Q: What surface does this minibinder cover on its target, a major tropism determinant N-terminal domain-containing protein?

Target: MAQIIQHRRDTKANWEQYDPVLAAGEVAVQTDTYQIKVGDGVKKWSELPFVSFGLLDNPEGYFETLSITGVVYDANNMPTEITFSNGSKALYTYDAATGLLTETDYTKEDGTTVFYKVQYTYDTNNLLTSVTRSYV

Starting binder: QERERLEQARRFHLMTQSPSYIVEHADDEDDKQRARELAAKGPPYTPEDLEEALEIYRKYNPEGAERIARNQ

The two are predicted to dock like this:
């Protein structure tokens, strides 16, 4: 028989009704949405944010928090690949005619599965005119 | 040499983000134009290039600038 350890848990309606102060470090599960809050010992449940996985909400901001452990350059000394401390990579694509960066692809921690892209466009003077972000 | 290569890579990575963010979000045309000029320089970026980009970036994304400052 497996041992089960369950965190404090309730439905959204019950959390809102009781609205308790969560102890510092206390994990509270909202069971109907599978969301989590972590207490600070001061704020009520309603005053605490849900735990966010920054990678999903703001990938570029998440990667700003990581160390860089590797880089690969092409024959023109332009970076083509940067490896982050968690195993994820940034992959860089350049326009063959202009040499300008046109796309950055971010991978998951496996170093291969692209999940987020940033694309760059330029005017005839090679000045950046727009940036498009997309999830894959 | 490996430390210097990784520092240059970090500057490159951040220079793909910060001028792009400024062009996308700034309401001041001088800030936008400067970001475009910094991006157009291309690698290798100097520490001074990044410092200038981040000074403008902080104006439009203070939380992002703080994350970068804390990460070395």

A: It covers strands rich in nonpolar and aromatic side chains, nearby loops and a short acidic helix, mainly with its first helix. All structures and outcomes here are predictions, untested by experiment. Edits are made to the template, the best binder so far; the contact partners named belong to the target.

Q: What does Phe12→Val do? That first-helix ring rests against target Pro79 and Tyr92.

A: It is predicted to diminish binding sharply. Valine keeps Pro79 but loses Tyr92, probably because it is too short.

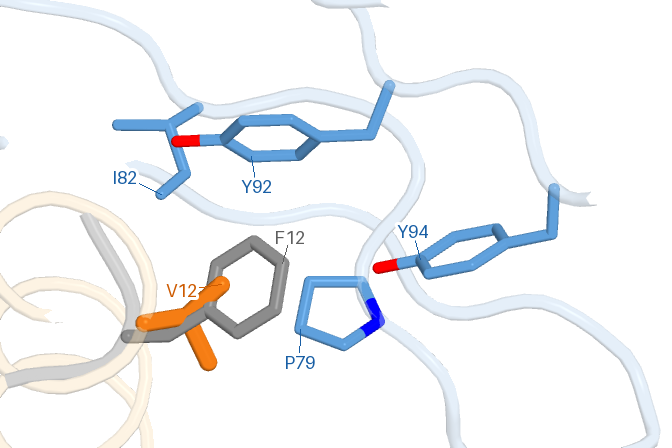
Phe12→Val near target Pro79 and Tyr92, with the old side chain gray, the new one orange and target residues blue. Dashes in these pictures mark polar contacts in a single prediction; some don't hold up in repeat predictions, and the text doesn't count them.

Q: And His13→Phe, next door? Histidine touches Phe84 and Tyr106 and hydrogen-bonds to Tyr92.

A: This design ranks better and becomes the template. Phenylalanine gives up the hydrogen bond, keeps Phe84 and Tyr106, and adds target Phe63, Glu64 and Ile68. This largely hydrophobic pocket seems to prefer a nonpolar ring.

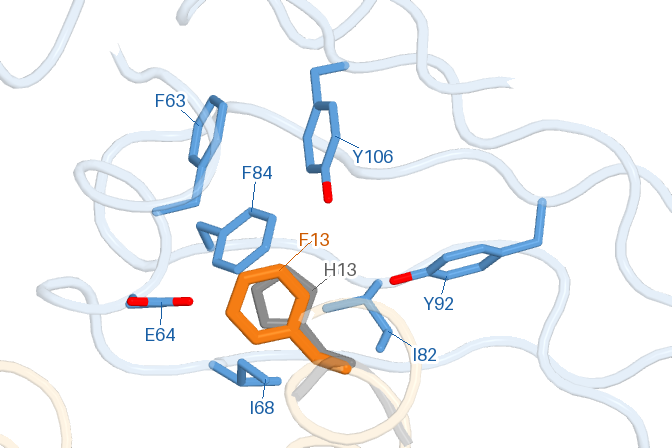
His13→Phe among target Phe63, Ile68, Phe84 and Tyr106.

Q: What about Glu2→His, where the first helix grazes Thr69?

A: The ranking hardly moves, so the template stays. Histidine finds no lasting partner, suggesting this position contributes little.

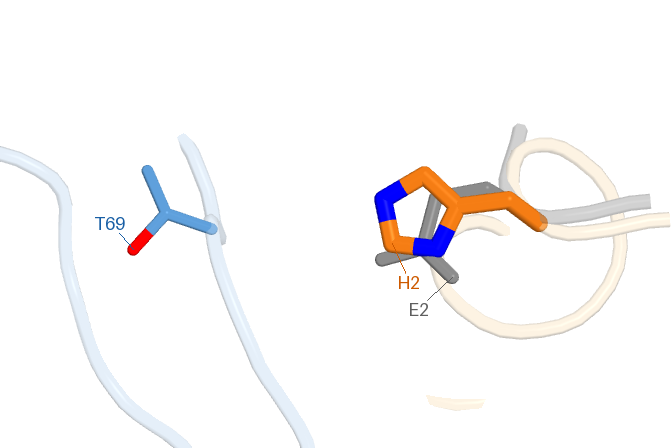
Glu2→His beside target Thr69.

Q: Suppose Ala9→Leu, Leu14→Gly, Ser20→Asp and Arg36→Gln come together. Ala9 sits against Val71 and Ile82, Leu14 brushes Glu64, Ser20 meets Val131, and second-helix Arg36 contacts Leu127 and Leu128.

A: The design ranks far worse, with no reliable placement on the target. Leucine may overcrowd alanine's space and glycine may loosen the helix, but no edit is isolated.

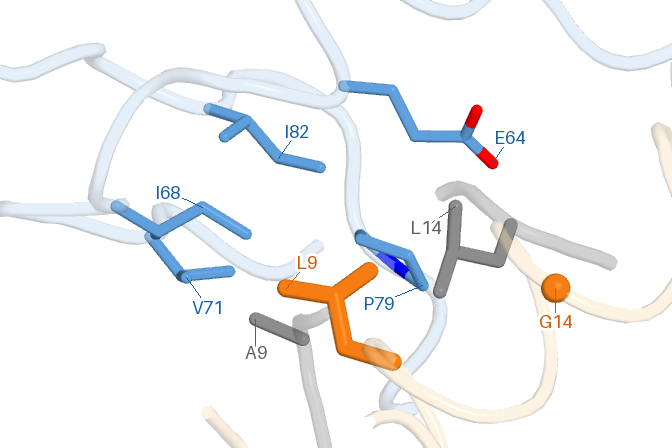
Ala9→Leu and Leu14→Gly near target Glu64, Val71 and Ile82.

Q: How does Phe12→Leu fare, at the contact with Pro79 and Tyr92?

A: Predicted binding falls steeply, and the binder's position becomes uncertain. Taken with valine, this suggests that hydrophobicity cannot replace the ring's size and flat shape.

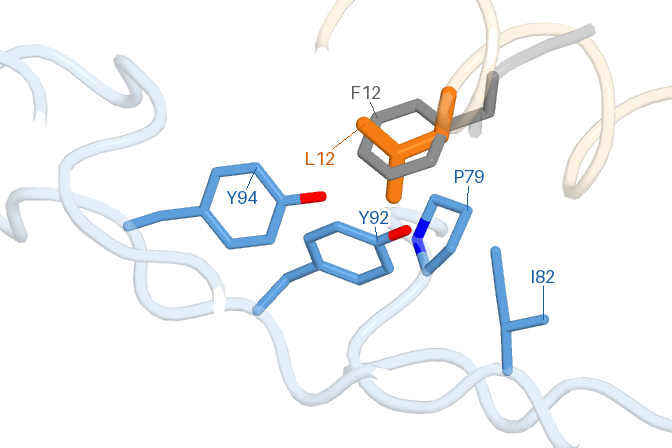
Phe12→Leu near target Pro79 and Tyr92.

Q: And Gln17→Arg? This first-helix glutamine hydrogen-bonds to Glu64, Tyr106 and the backbone of Glu60.

A: It ranks about level and is not kept. Arginine forms salt bridges with Glu60 and Glu64 but approaches target Arg133. Repulsion and the lost hydrogen bonds may cancel the gain.

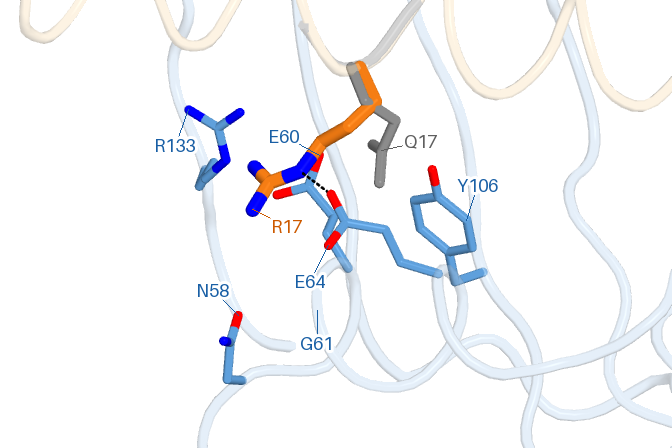
Gln17→Arg among target Glu60, Glu64 and Arg133.

Q: What of Arg5→Met, Leu6→Ser, Phe12→Ile and Phe13→Leu, all in the first helix? Arg5 contacts Val71, Leu6 lies on Thr69 and Gly70, and the rings meet the target's aromatic patch.

A: The design ranks much worse, without a dependable binding arrangement. Losing Phe12 could suffice, judging by the single edits, though the others may contribute.

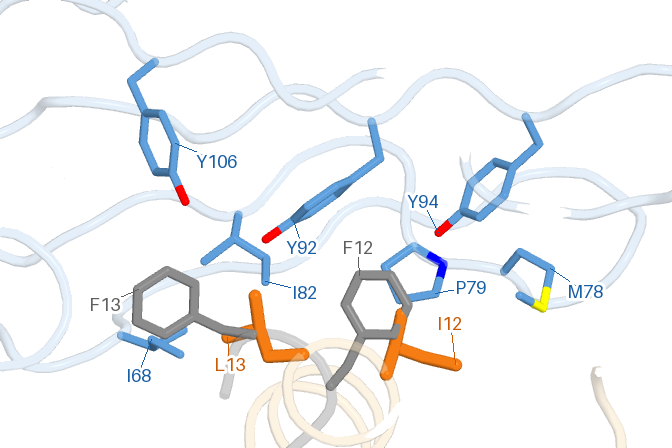
Phe13→Leu and Phe12→Ile near target Pro79, Tyr92 and Tyr106.

Q: What happens with Ser20→Tyr, farther along that helix against Val131?

A: Predicted binding is essentially unchanged, and serine stays. Tyrosine also reaches Tyr120 and Leu128, but binder Gln17 loses hydrogen bonds, perhaps offsetting the extra packing.

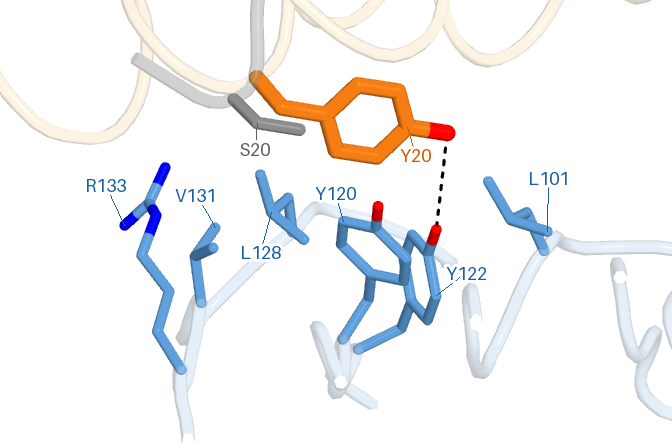
Ser20→Tyr near target Tyr120, Leu128 and Val131.

Q: Consider Glu2→Ala, Arg10→Tyr, Val23→Gln and Ile68→Thr. Glu2 grazes Thr69, while Arg10 touches target Ile68 and hydrogen-bonds to the Glu64 and Leu66 backbones. Val23 meets Leu128, and the binder's own Ile68, in its fourth helix, meets Glu64.

A: Together they are predicted to diminish binding greatly. Tyrosine loses the backbone bonds, and positions 23 and 68 largely lose contact. These losses plausibly add up, but their shares are unknown.

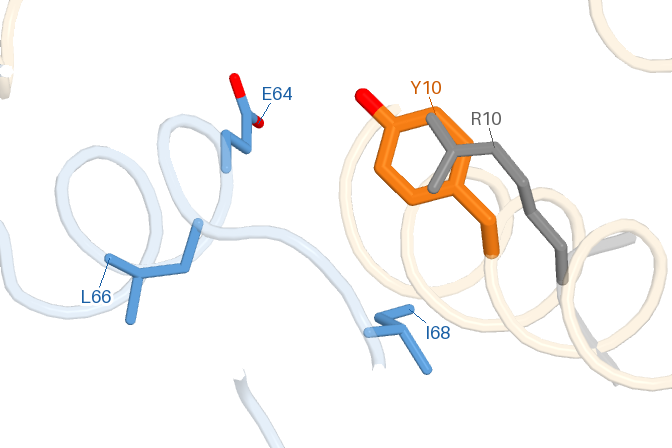
Arg10→Tyr beside target Glu64, Leu66 and Ile68.

Q: And Arg36→Ala? Arginine lies against Leu127 and Leu128, hydrogen-bonding to the latter's backbone.

A: It ranks much the same, leaving the template unchanged. Alanine still touches both leucines, and small contacts appear elsewhere, so the long side chain seems dispensable.

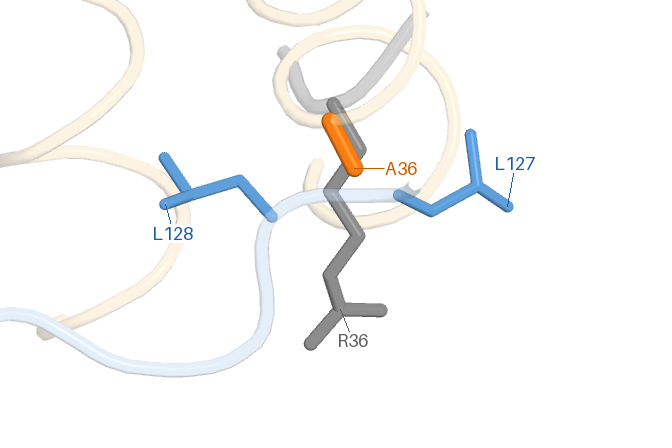
Arg36→Ala beside target Leu127 and Leu128.

Q: What about Thr16→Glu, Gln33→Val, Ala40→Thr and Ile68→Lys? Thr16 rests on Leu101, second-helix Gln33 and Ala40 skim the Leu127 loop, and binder Ile68 meets Glu64.

A: This design ranks far worse. Lysine gains a salt bridge to Glu64, but glutamate scarcely reaches Leu101, positions 33 and 40 disengage, and binder Gln17 loses hydrogen bonds. Placing a charge beside nonpolar Leu101 is one possible cost.

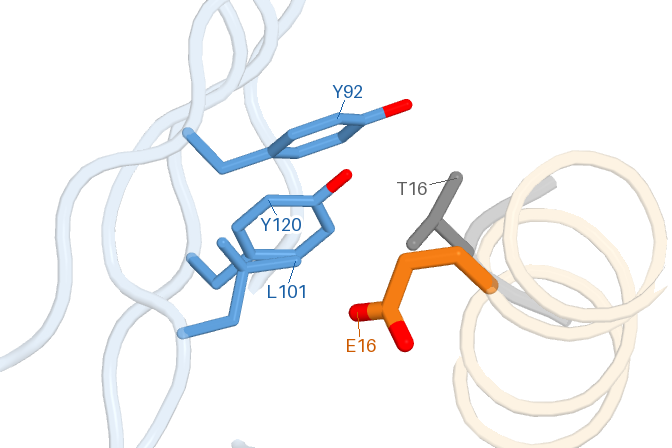
Thr16→Glu near target Tyr92, Leu101 and Tyr120.

Q: Take Phe13→Tyr, Thr16→Val, Ala40→Ile and Arg67→Thr. The first three contact the Phe84 pocket, Leu101 and, lightly, the Leu127 loop. Fourth-helix Arg67 contacts Gly61 and Thr65 and forms a salt bridge with Glu64.

A: Binding is predicted to drop substantially. The first three all gain contacts, but threonine loses the salt bridge and a hydrogen bond to Gly61's backbone. That loss, or burying tyrosine's hydroxyl, could be responsible.

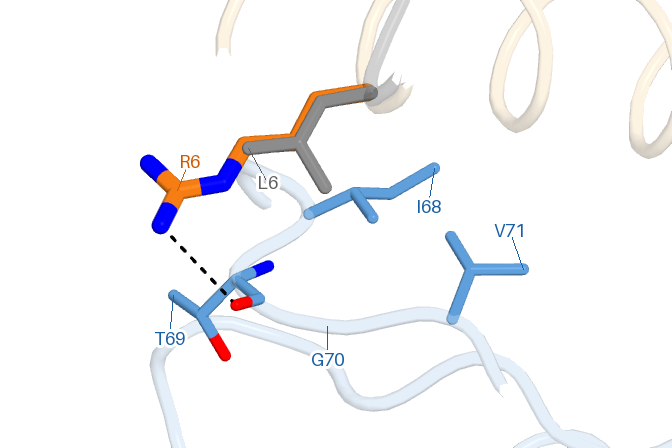
Leu6→Arg near target Thr69 and Gly70.

Q: That group aside, what does Leu6→Arg alone do, where the first helix lies on Thr69 and Gly70?

A: It ranks far worse, and no convincing complex emerges. A long, charged side chain probably covers this stretch of strand less well than leucine. Neither it nor the Phe13→Tyr group enters the template.

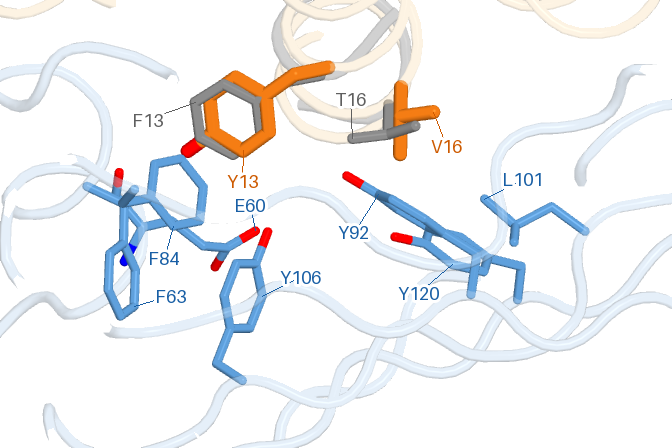
Phe13→Tyr and Thr16→Val near target Glu60, Phe84, Leu101 and Tyr120.

Q: How about Arg10→Pro, Phe12→His, Arg36→Gly and Arg67→Leu? All three arginines hydrogen-bond to target backbone, and Phe12 spans Pro79 and Tyr92.

A: They are predicted to diminish binding severely, leaving the placement unresolved. Proline may disrupt the first helix, and Phe12 is replaced again, but the effects cannot be separated.

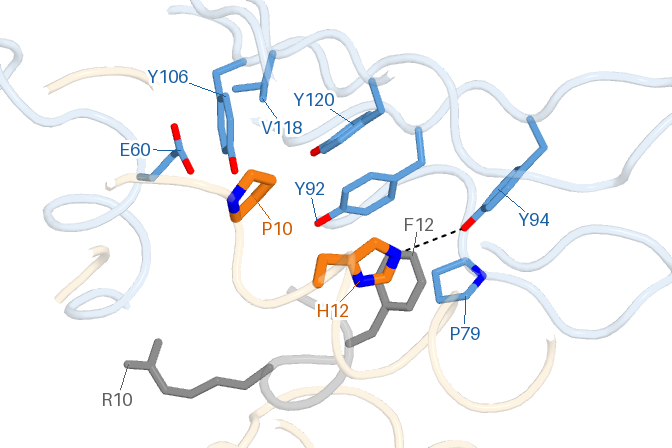
Phe12→His and Arg10→Pro with target Pro79, Tyr92 and Tyr106.

Q: And Pro19→Val, at a first-helix position with no regular target partner?

A: It is predicted to boost binding and joins the template. Valine only brushes Leu128, while binder Thr16 shifts from Leu101 to Tyr120. The contacts explain little; removing proline may steady the helix.

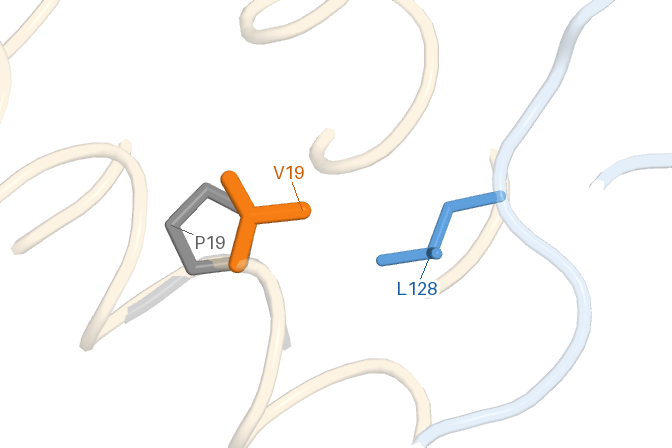
Pro19→Val near target Leu128.

Q: What does Phe13→Leu do alone? The ring contacts target Phe63, Glu64, Ile68, Phe84 and Tyr106.

A: The design ranks worse. Leucine retains only Phe84, apparently leaving the pocket underfilled.

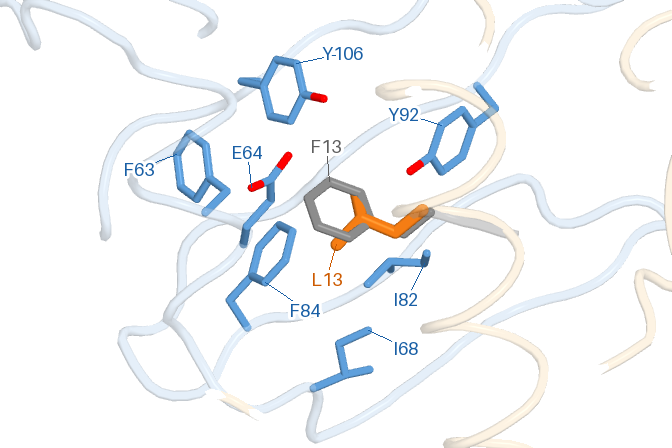
Phe13→Leu among target Phe63, Phe84 and Tyr106.

Q: What of Gln1→Ser, Gln8→Asp, Ser20→Ala and Ala40→Met? Gln1 is free at the chain's tip, Gln8 grazes Tyr73, Ser20 meets Val131 and Ala40 skims Leu127.

A: This design ranks better and becomes the template. The edited positions keep much the same contacts, so these do not explain the gain. Alanine may favor the helix, but no single edit can be credited.

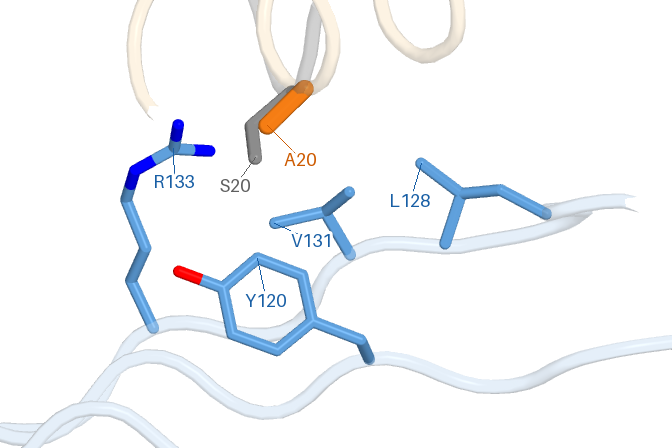
Ser20→Ala near target Tyr120 and Val131.

Q: And Val23→Met, late in the first helix against Leu128 and Thr129?

A: It is predicted to diminish binding. Methionine keeps Leu128 but loses Thr129, and binder Arg36 loses its hydrogen bond to Leu128. Compact valine seems the closer fit.

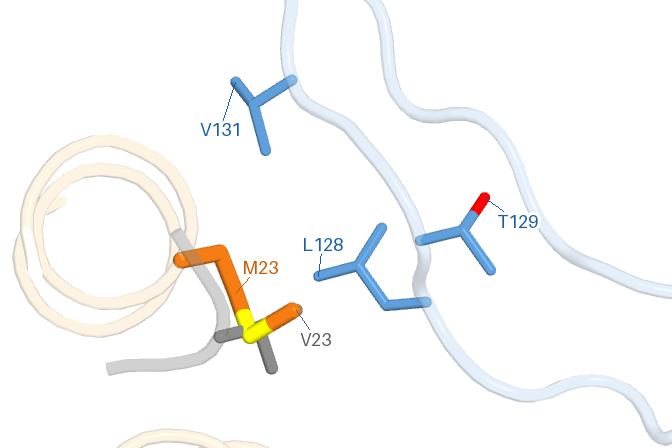
Val23→Met beside target Leu128 and Thr129.

Q: Which design ranks best overall?

A: The one carrying His13→Phe, Pro19→Val, Gln1→Ser, Gln8→Asp, Ser20→Ala and Ala40→Met. It ranks far better than the start, with a confidently predicted interface.

Its sequence: SERERLEDARRFFLMTQSVAYIVEHADDEDDKQRARELAMKGPPYTPEDLEEALEIYRKYNPEGAERIARNQ

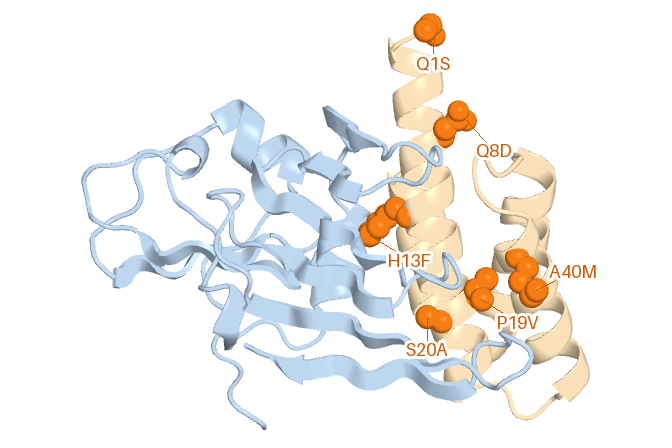
The final complex, with the target pale blue, the binder pale orange and side chains that differ from the start as orange spheres.

Q: So what does this target want from a binder?

A: The predictions favor a helix presenting phenylalanines at 12 and 13, one against target Pro79 and Tyr92, the other in the Phe84 pocket. Binder Leu6 and compact Val23 extend that nonpolar face, and valine is preferred to proline at 19. Small Ala9 and the polar contacts of binder Arg10, Gln17 and Arg67 around the acidic helix look worth keeping, though that evidence comes mostly from grouped edits. Positions 2, 20 and 36 are more tolerant.

The predictions disfavor aliphatic replacements for either ring, arginine at 6 and methionine at 23, and they give little reward for new contacts that come at the cost of existing hydrogen bonds.